Mutating a minibinder against a Bacteroidota thioesterase domain-containing protein

The target was a thioesterase domain-containing protein from Bacteroidota.

Target sequence, possibly one domain of the protein: MALTFENKMKVRDYECDSQGVVNNAIYLHYFEATRHELMEKCGLRLRDLTEANILPVVRNVNISYRNSLRGSEEFVCSIKIMRKGVRYLFHQQIVRVPDNTLCADAVIEVVCLINSKVAKPDIFDKAFADYINWE

Starting binder sequence: GDFGVVLSPEEMRRIISNNLIDLAQEDDVEEQVADLLDLAADYGMDPEAKRAAYEARKARRRQ

Here is the predicted structure of the unmutated complex.
């Protein structure tokens, strides 16, 4: 059973609009920050990707906004990874704590290039091994 | 972050096409070809036409 990665975060006041709720685009920033935290946890540095000429491309995002987040609220942003052929599907959720309300969820599809060719990089598969669900 | 790079659809189509051309020169690549054709469909490319071109190029290699 593959692990779910979890990253606890807190809404900052400047992320909210005039109605006091988190702007829709900020959710994508939360998802990306959480993917970066996963990279760090797994020992995968940006330099490692550059040196191997690996370019992860986000080609599709499907997001649903279910409940609002407001200033100072805390939440857990999670990642479950599925591999499907050359695609890395990042299934991510944002759950407000302590009430456990689902606020947003998304599927973020990443395809990797190595030297301008579509690839399945070993460095990703090895680094994320504990978190990848194979299809 | 580098998990946020977006490429244009035109560039992705070019990458997929060039990748298929290169794979026609290699053996034991059917899984990779199938994966590329599945991805090609997401970019509005015709997978059957691309497979036919791949097969034709592969056949010419052996002559």
């Amino acid at each position: 059973m593959a692990l779910t990665f979890e990253n606890k975060m807190k809404v900052r006041d400047y992320e909210c609009d005039s109605q006091g709720v988190v702007n829709n685009a900020i959710y994508l920033h939360y998802f990306e920050a959480t993917r970066h935290e996963l990279m760090e946890k797994c020992g995968l540095r940006l330099r490692d990707l550059t040196e191997a000429n690996i370019l992860p491309v986000v080609r599709n995002v499907n997001i649903s906004y279910r409940n609002s987040l407001r200033g100072s609220e805390e939440f857990v942003c999670s990642i479950k990874i599925m591999r499907k052929g050359v695609r890395y599907l990042f299934h991510q959720q944002i759950v407000r704590v302590p009430d456990n309300t689902l606020c947003a969820d998304a599927v973020i599809e990443v395809v990797c290039l190595i030297n301008s060719k579509v690839a399945k990089p070993d460095i990703f598969d090895k680094a994320f091994a504990d978190y990848i669900n194979w299809e | 972050g580098d998990f946020g790079v977006v490429l244009s659809p035109e560039e992705m189509r070019r990458i997929i096409s060039n990748n298929l051309i290169d794979l026609a020169q290699e053996d034991d690549v059917e899984e990779q070809v199938a994966d590329l054709l599945d991805l090609a469909a997401d970019y509005g490319m015709d997978p059957e036409a691309k497979r036919a071109a791949y097969e034709a190029r592969k056949a010419r290699r052996r002559q």

All structures and outcomes here were predicted by computer, and none was measured in an experiment.

The first design changed the binder's glycine 4 to tyrosine, leucine 7 to valine and aspartate 35 to asparagine. Gly4 had grazed target Glu32 and Val58, Leu7 had rested on Leu55 and Val57, and Asp35 had lain against Gly85 and Val86 while forming a salt bridge with Lys120. The design ranked lower than the starting binder, which remained the current lead. The shorter valine lost Leu55, the neutral asparagine kept only Val86, and binder Phe3 lost its hydrogen bond to target Arg35 and its contact with Phe128. Any of these losses could have contributed.

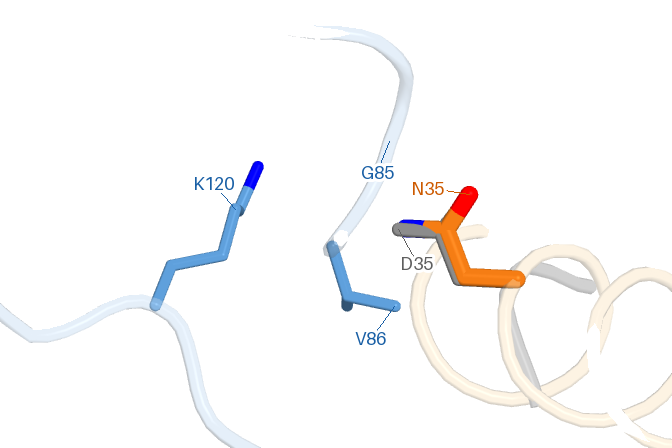
Aspartate 35 to asparagine beside target Gly85, Val86 and Lys120, with the old side chain gray, the new one orange and target residues blue. Throughout, dashed lines are the polar contacts of just the one model drawn; the text goes by what most predictions agree on, which may be fewer bonds.

The next design combined valine 5 to phenylalanine, arginine 13 to lysine and asparagine 19 to glutamine. Val5, in the binder's opening loop, had touched target Leu55 and paired backbones with Val58. In the first helix, Arg13 had no steady partner, while Asn19 touched target Lys117 and hydrogen-bonded to the Val118 backbone. Predicted binding was essentially unchanged, and the mutations were dropped. Phe5 added packing and a backbone bond with target Pro56, and Gln19 added packing against Val118. Binder Tyr43 lost its hydrogen bond to target Arg59, perhaps offsetting those gains.

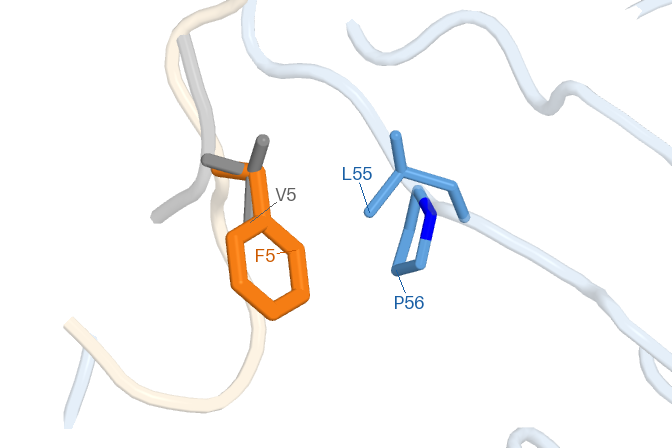
Valine 5 to phenylalanine, with target Leu55 and Pro56.

Aspartate 2 to leucine came with valine 5 to isoleucine and aspartate 22 to tryptophan. Asp2 had touched target Leu46, Val5 had met Leu55 and Val58, and Asp22 had formed a salt bridge with Lys117. The design ranked about level with the current lead and was set aside. Leu2 additionally reached target His36, Leu49 and Pro56, Ile5 behaved like valine, and Trp22 traded the salt bridge for packing. The extra hydrophobic surface apparently brought no net benefit.

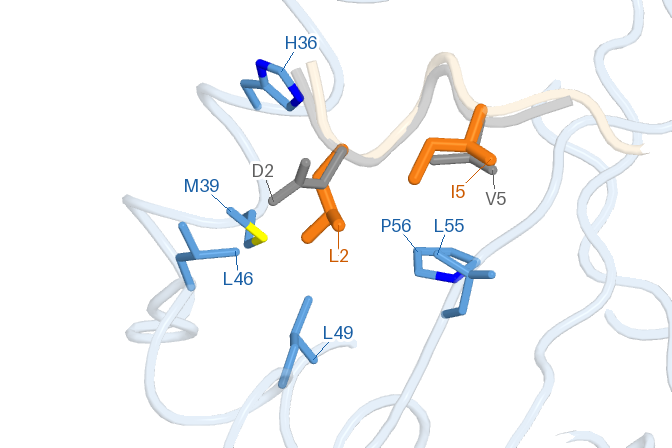
Aspartate 2 to leucine and valine 5 to isoleucine, with target His36, Met39, Leu46, Leu49, Leu55 and Pro56.

Another design changed glycine 1 to tyrosine, aspartate 22 to leucine and aspartate 38 to isoleucine. The Gly1 backbone had hydrogen-bonded to target Glu32, and the aspartates had paired with target Lys117 and Arg87, respectively. Together the mutations were predicted to impair binding. The binder could not be placed reliably, so contacts offered no explanation, although removing two charge pairs at once was a plausible cost.

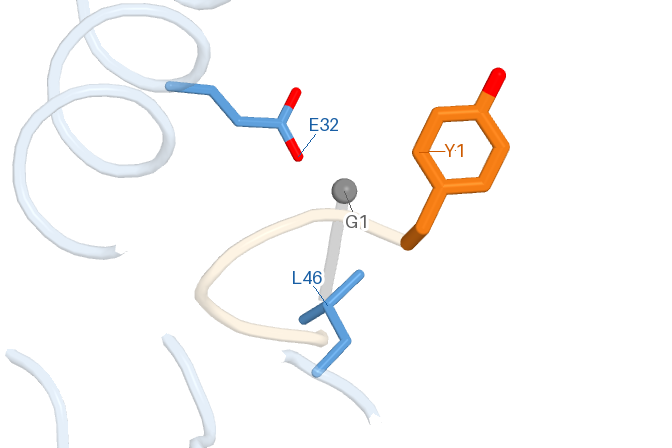
Glycine 1 to tyrosine, with target Glu32 and Leu46.

Aspartate 2 to glycine was then paired with asparagine 19 to glutamine. Asp2 had leaned on target Leu46, and Asn19 had met Lys117 and the Val118 backbone. The pair was predicted to improve binding, and this design became the current lead. Gly2 only brushed the target helix running from Glu32 to Met39, while the longer Gln19 kept its hydrogen bond and also lay against Val118. That packing may have helped, as may removing a negative charge near target Glu32, but neither mutation was tested alone.

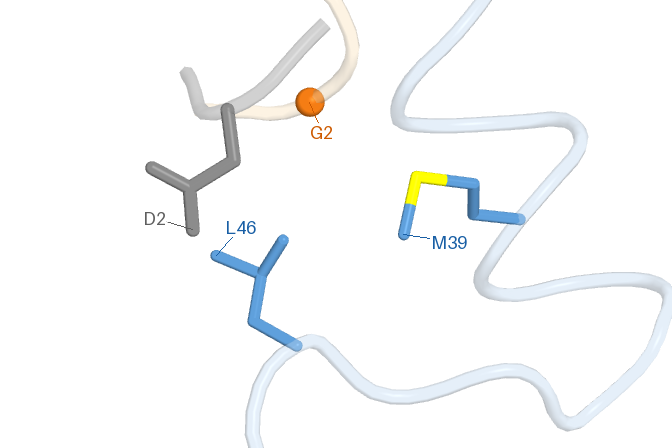
Aspartate 2 to glycine, with target Met39 and Leu46.

The opening loop next received glycine 1 to serine, valine 5 to arginine and valine 6 to threonine. In the current lead, Gly1 had only skimmed target Glu32 and His36, Val5 had met Leu55 and Val58, and Val6 had lightly touched Val57 and Val58. The design ranked higher, and all three mutations were carried forward. Ser1 settled against Glu32 and His36 and hydrogen-bonded to the glutamate, while Arg5 and Thr6 preserved the earlier contacts. The serine hydroxyl offered the most visible explanation, though its share could not be separated.

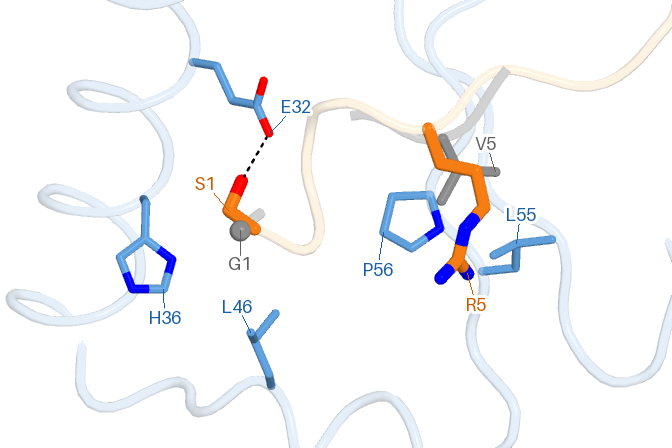
Valine 5 to arginine and glycine 1 to serine, with target Glu32, His36, Leu46, Leu55 and Pro56.

Phenylalanine 3 to tyrosine was tried with aspartate 22 to phenylalanine and leucine 39 to lysine. Phe3 had nestled among target Arg35, Met39, Pro56, Phe90, Val110, Phe124 and Phe128. Asp22 had paired with target Lys117, and Leu39 had covered Val111 and Val118. The design ranked far lower, and no dependable bound arrangement emerged. Placing a hydroxyl and a charge on largely nonpolar surfaces was a likely cause, since polar groups are costly to strip of water.

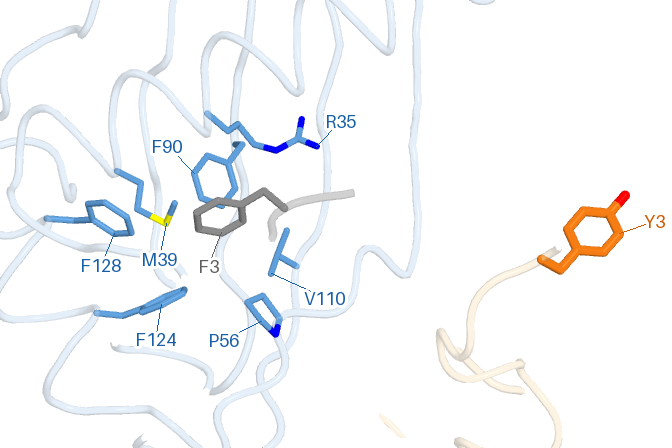
Phenylalanine 3 to tyrosine, overlaid on the earlier design's pose, with target Arg35, Met39, Pro56, Phe90, Val110, Phe124 and Phe128.

The following design changed glutamine 32 to methionine, aspartate 35 to glutamate and lysine 50 to glutamate. Only Asp35, in the second helix, had steady partners: target Gly85, Val86 and Lys120. The mutations were predicted to strengthen binding, and the design became the current lead. Met32 reached Val86, Glu35 retained the packing and salt bridge, and Glu50, in the third helix, made no lasting contact. Binder Leu39 also gained contact with target Arg59. Added nonpolar packing plausibly helped, though no single mutation could be credited.

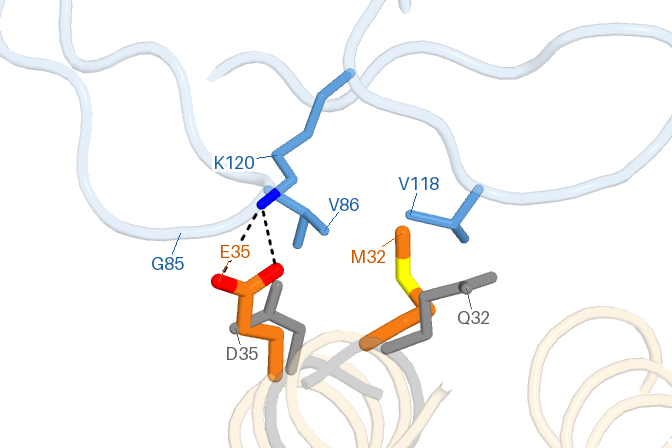
Aspartate 35 to glutamate and glutamine 32 to methionine, with target Gly85, Val86, Val118 and Lys120.

Arginine 5 to glutamine accompanied leucine 39 to proline and tyrosine 43 to methionine. Arg5 had met target Leu55 and Val58, Leu39 had touched Arg59, Val111 and Val118, and Tyr43 had both lain against Arg59 and hydrogen-bonded to it. The combination was predicted to weaken binding greatly, and the binder's placement was uncertain. Proline lacks the amide hydrogen that a helix uses, so it may have distorted the second helix.

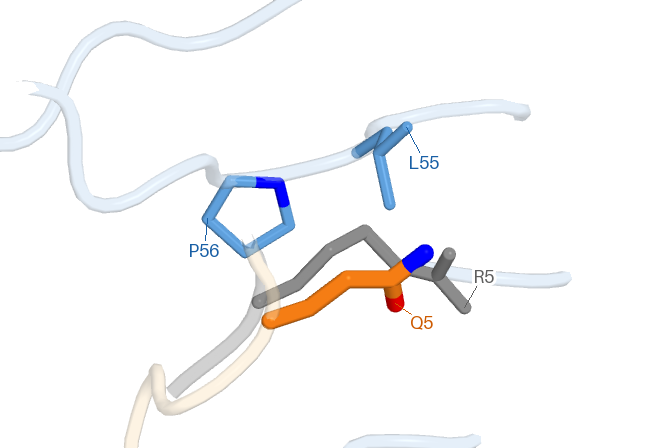
Arginine 5 to glutamine, with target Leu55 and Pro56.

Serine 1 to alanine and tyrosine 43 to phenylalanine each removed a hydroxyl. Ser1 had hydrogen-bonded to target Glu32 and, through its backbone, His36, while Tyr43 had bonded to Arg59. The design ranked lower than the current lead. Ala1 still touched His36 but held Glu32 only through its backbone. Phe43 stayed against Arg59 without a hydrogen bond, and binder Leu39 lost contact with that arginine. At least one of the hydroxyls therefore seemed useful.

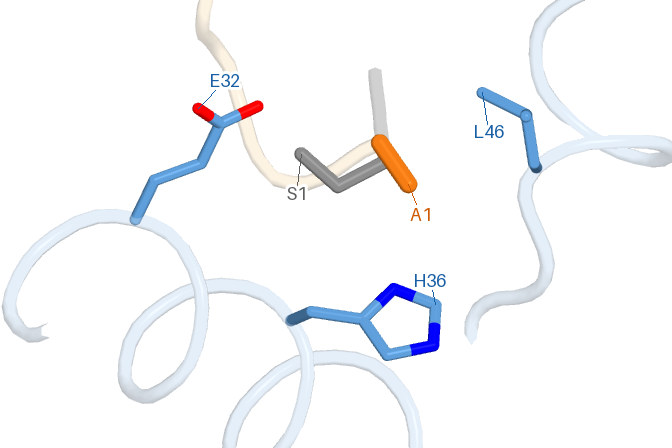
Serine 1 to alanine, with target Glu32, His36 and Leu46.

Tyrosine 43 to phenylalanine appeared again, now with arginine 5 to glycine. Tyr43 had engaged target Arg59, and Arg5 had lain on Leu55 while pairing backbones with Val58. These mutations were predicted to impair binding. Gly5 kept the backbone bond but had no side chain to cover Leu55, and Phe43 again lacked its hydrogen bond. Binder Ser1 and Leu39 also lost some packing. The recurrence cast suspicion on removing the tyrosine hydroxyl, without isolating its effect.

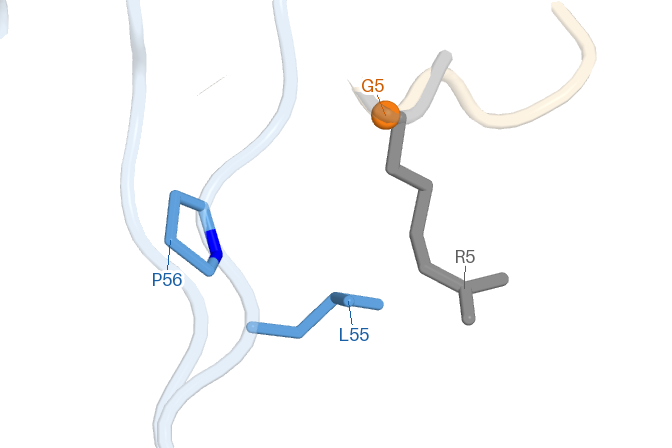
Arginine 5 to glycine, with target Leu55 and Pro56.

Glutamine 19 to phenylalanine was combined with leucine 36 to valine and tyrosine 43 to glutamate. Gln19 had touched target Lys117 and Val118, Leu36 had also met Val118, and Tyr43 had held Arg59. The design ranked far lower. Phe19 kept the packing but could not hydrogen-bond to the Val118 backbone, and Val36 fell short of the target. Glu43 formed a salt bridge with Arg59, but binder Glu31 lost its own with target Lys120. The new charge pair apparently could not offset the scattered losses.

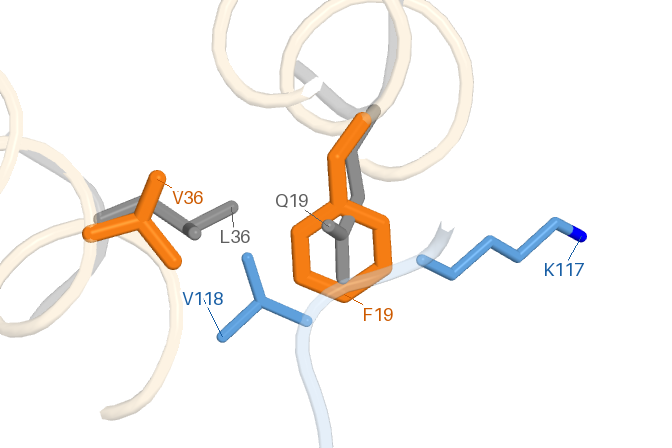
Glutamine 19 to phenylalanine and leucine 36 to valine, with target Lys117 and Val118.

Next came glycine 4 to lysine and leucine 36 to histidine. Gly4 had made only glancing contact with target Glu32 and Val58, and Leu36 had rested on Val118. The pair was predicted to impair binding severely. Lys4 lay against Glu32, while binder Ser1 lost its hold on that residue and binder Phe3 lost its packing against target Arg35. His36 still touched Val118. A side chain at position 4 may have disturbed the loop, as with tyrosine earlier, and the polar histidine may have suited valine poorly.

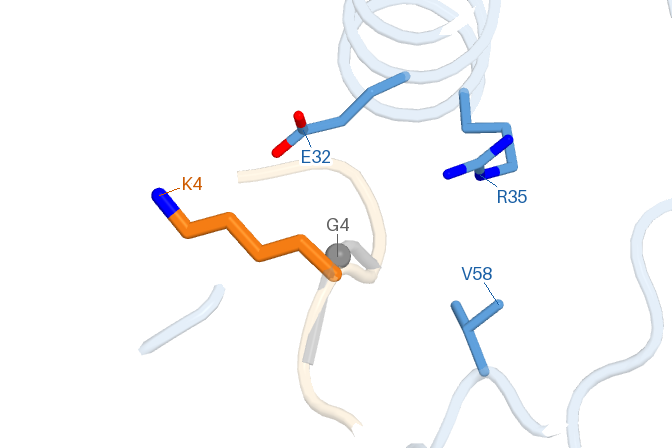
Glycine 4 to lysine, with target Glu32, Arg35 and Val58.

Methionine 32 to valine was paired with tyrosine 43 to glutamate. Met32 had touched target Val86, and Tyr43 had lain along Arg59. The design ranked lower. Val32 no longer reached the target. Glu43 formed a salt bridge with Arg59, but binder Asp42 lost its own to that arginine, gaining a backbone hydrogen bond instead, and binder Glu31 parted from target Lys120. Here the new acid seemed to displace an existing charge pair.

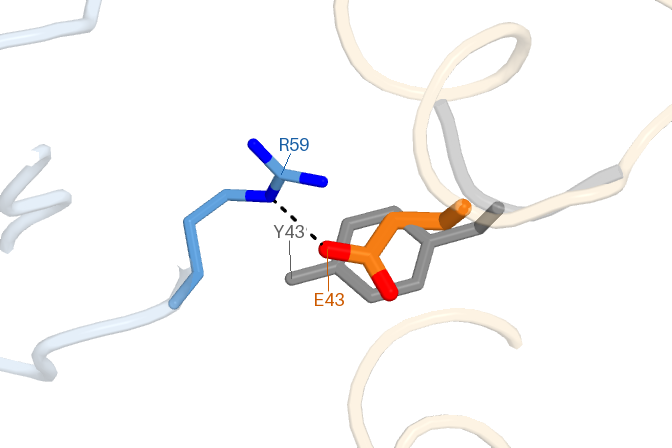
Tyrosine 43 to glutamate, with target Arg59.

Another design made the mutations serine 1 to threonine and aspartate 42 to tyrosine. Ser1 had engaged target Glu32 and His36, and Asp42 had bridged target Arg59 and Arg87 while lying near the like-charged Glu109. The changes were predicted to weaken binding. Thr1 made only a backbone bond to Glu32. Tyr42 hydrogen-bonded to target Asn60 and the Arg59 backbone, but the salt bridges from binder positions 35, 38 and 42 disappeared. Those losses probably outweighed any relief from charge repulsion.

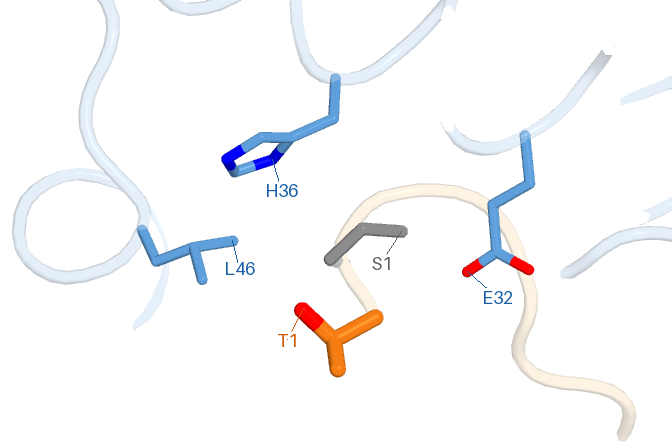
Serine 1 to threonine, with target Glu32, His36 and Leu46.

Leucine 36 to isoleucine came with aspartate 38 to methionine. Leu36 had touched target Val118, and Asp38 had held Arg87 through a salt bridge and a backbone hydrogen bond. The ranking hardly moved, and the current lead was retained. Ile36 kept Val118, whereas Met38 only grazed Arg87, and some packing shifted elsewhere. This suggested that position 36 accepted a similar aliphatic residue and that the charge at position 38 was dispensable in this setting.

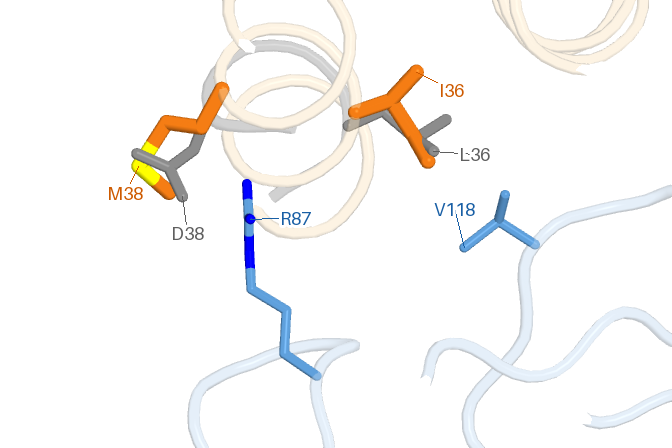
Aspartate 38 to methionine and leucine 36 to isoleucine, with target Arg87 and Val118.

Phenylalanine 3 to leucine was joined by leucine 39 to valine. Phe3 had occupied the target's largely hydrophobic pocket, and Leu39 had spanned target Arg59, Val111 and Val118. The design ranked lower. Leu3 stayed in the pocket but no longer reached target Phe90, Val110 or Phe128, and Val39 merely brushed Val86 and Arg87. Binder Tyr43 also lost its hydrogen bond to Arg59. Both smaller side chains probably left nonpolar surface uncovered.

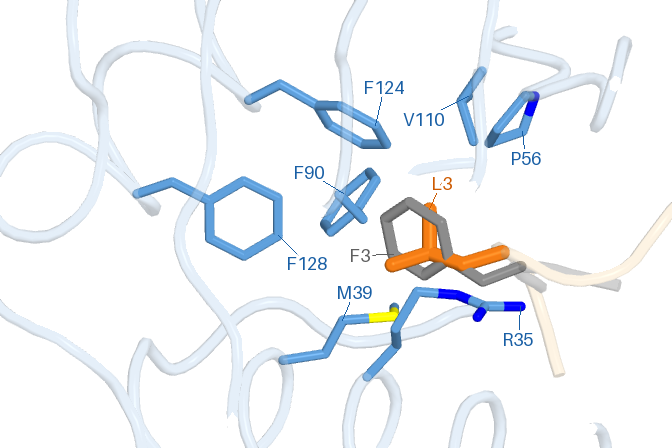
Phenylalanine 3 to leucine, with target Arg35, Met39, Pro56, Phe90, Val110, Phe124 and Phe128.

The best design overall was the eighth, which differed from the start by Ser1, Gly2, Arg5, Thr6, Gln19, Met32, Glu35 and Glu50. It ranked far higher than the starting binder, and its interface was predicted with confidence.

Final binder sequence: SGFGRTLSPEEMRRIISNQLIDLAQEDDVEEMVAELLDLAADYGMDPEAERAAYEARKARRRQ

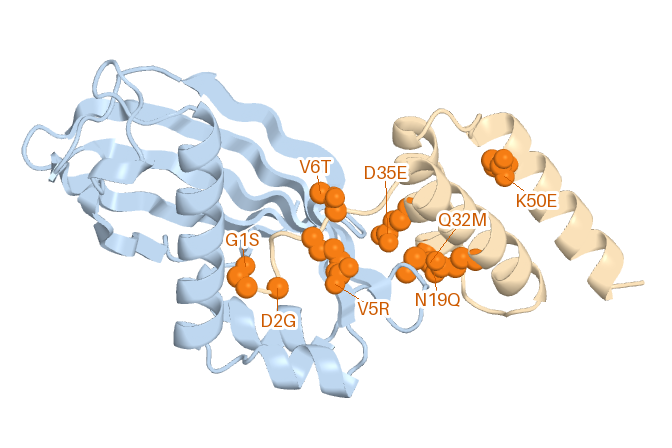
The whole final complex, with the target pale blue, the binder pale orange and side chains that differ from the start as orange spheres.

Because mutations always came in groups, the preferences at single positions remain inferences. In the binder's opening loop, the predictions favored phenylalanine at position 3 to fill the hydrophobic pocket, serine at 1 to hydrogen-bond to target Glu32, and glycine at 2 and 4. Position 5 paired backbones with target Val58 and accepted varied side chains that covered Leu55.

Along the binder's helices, the predictions favored glutamine at 19 for the target's Val118 backbone, methionine at 32 for Val86, leucine or isoleucine at 36 for Val118, and leucine at 39 for Val111 and Val118. Acidic residues at 31, 35 and 42 complemented target Lys120, Arg59 and Arg87, and tyrosine at 43 offered Arg59 both a ring and a hydroxyl. The acids at 22 and 38 each appeared more replaceable. The predictions argued against shrinking or adding polarity to positions 3, 36 and 39, placing bulk at 4, putting proline in the second helix, and giving up Tyr43 or the charges at 35 and 42.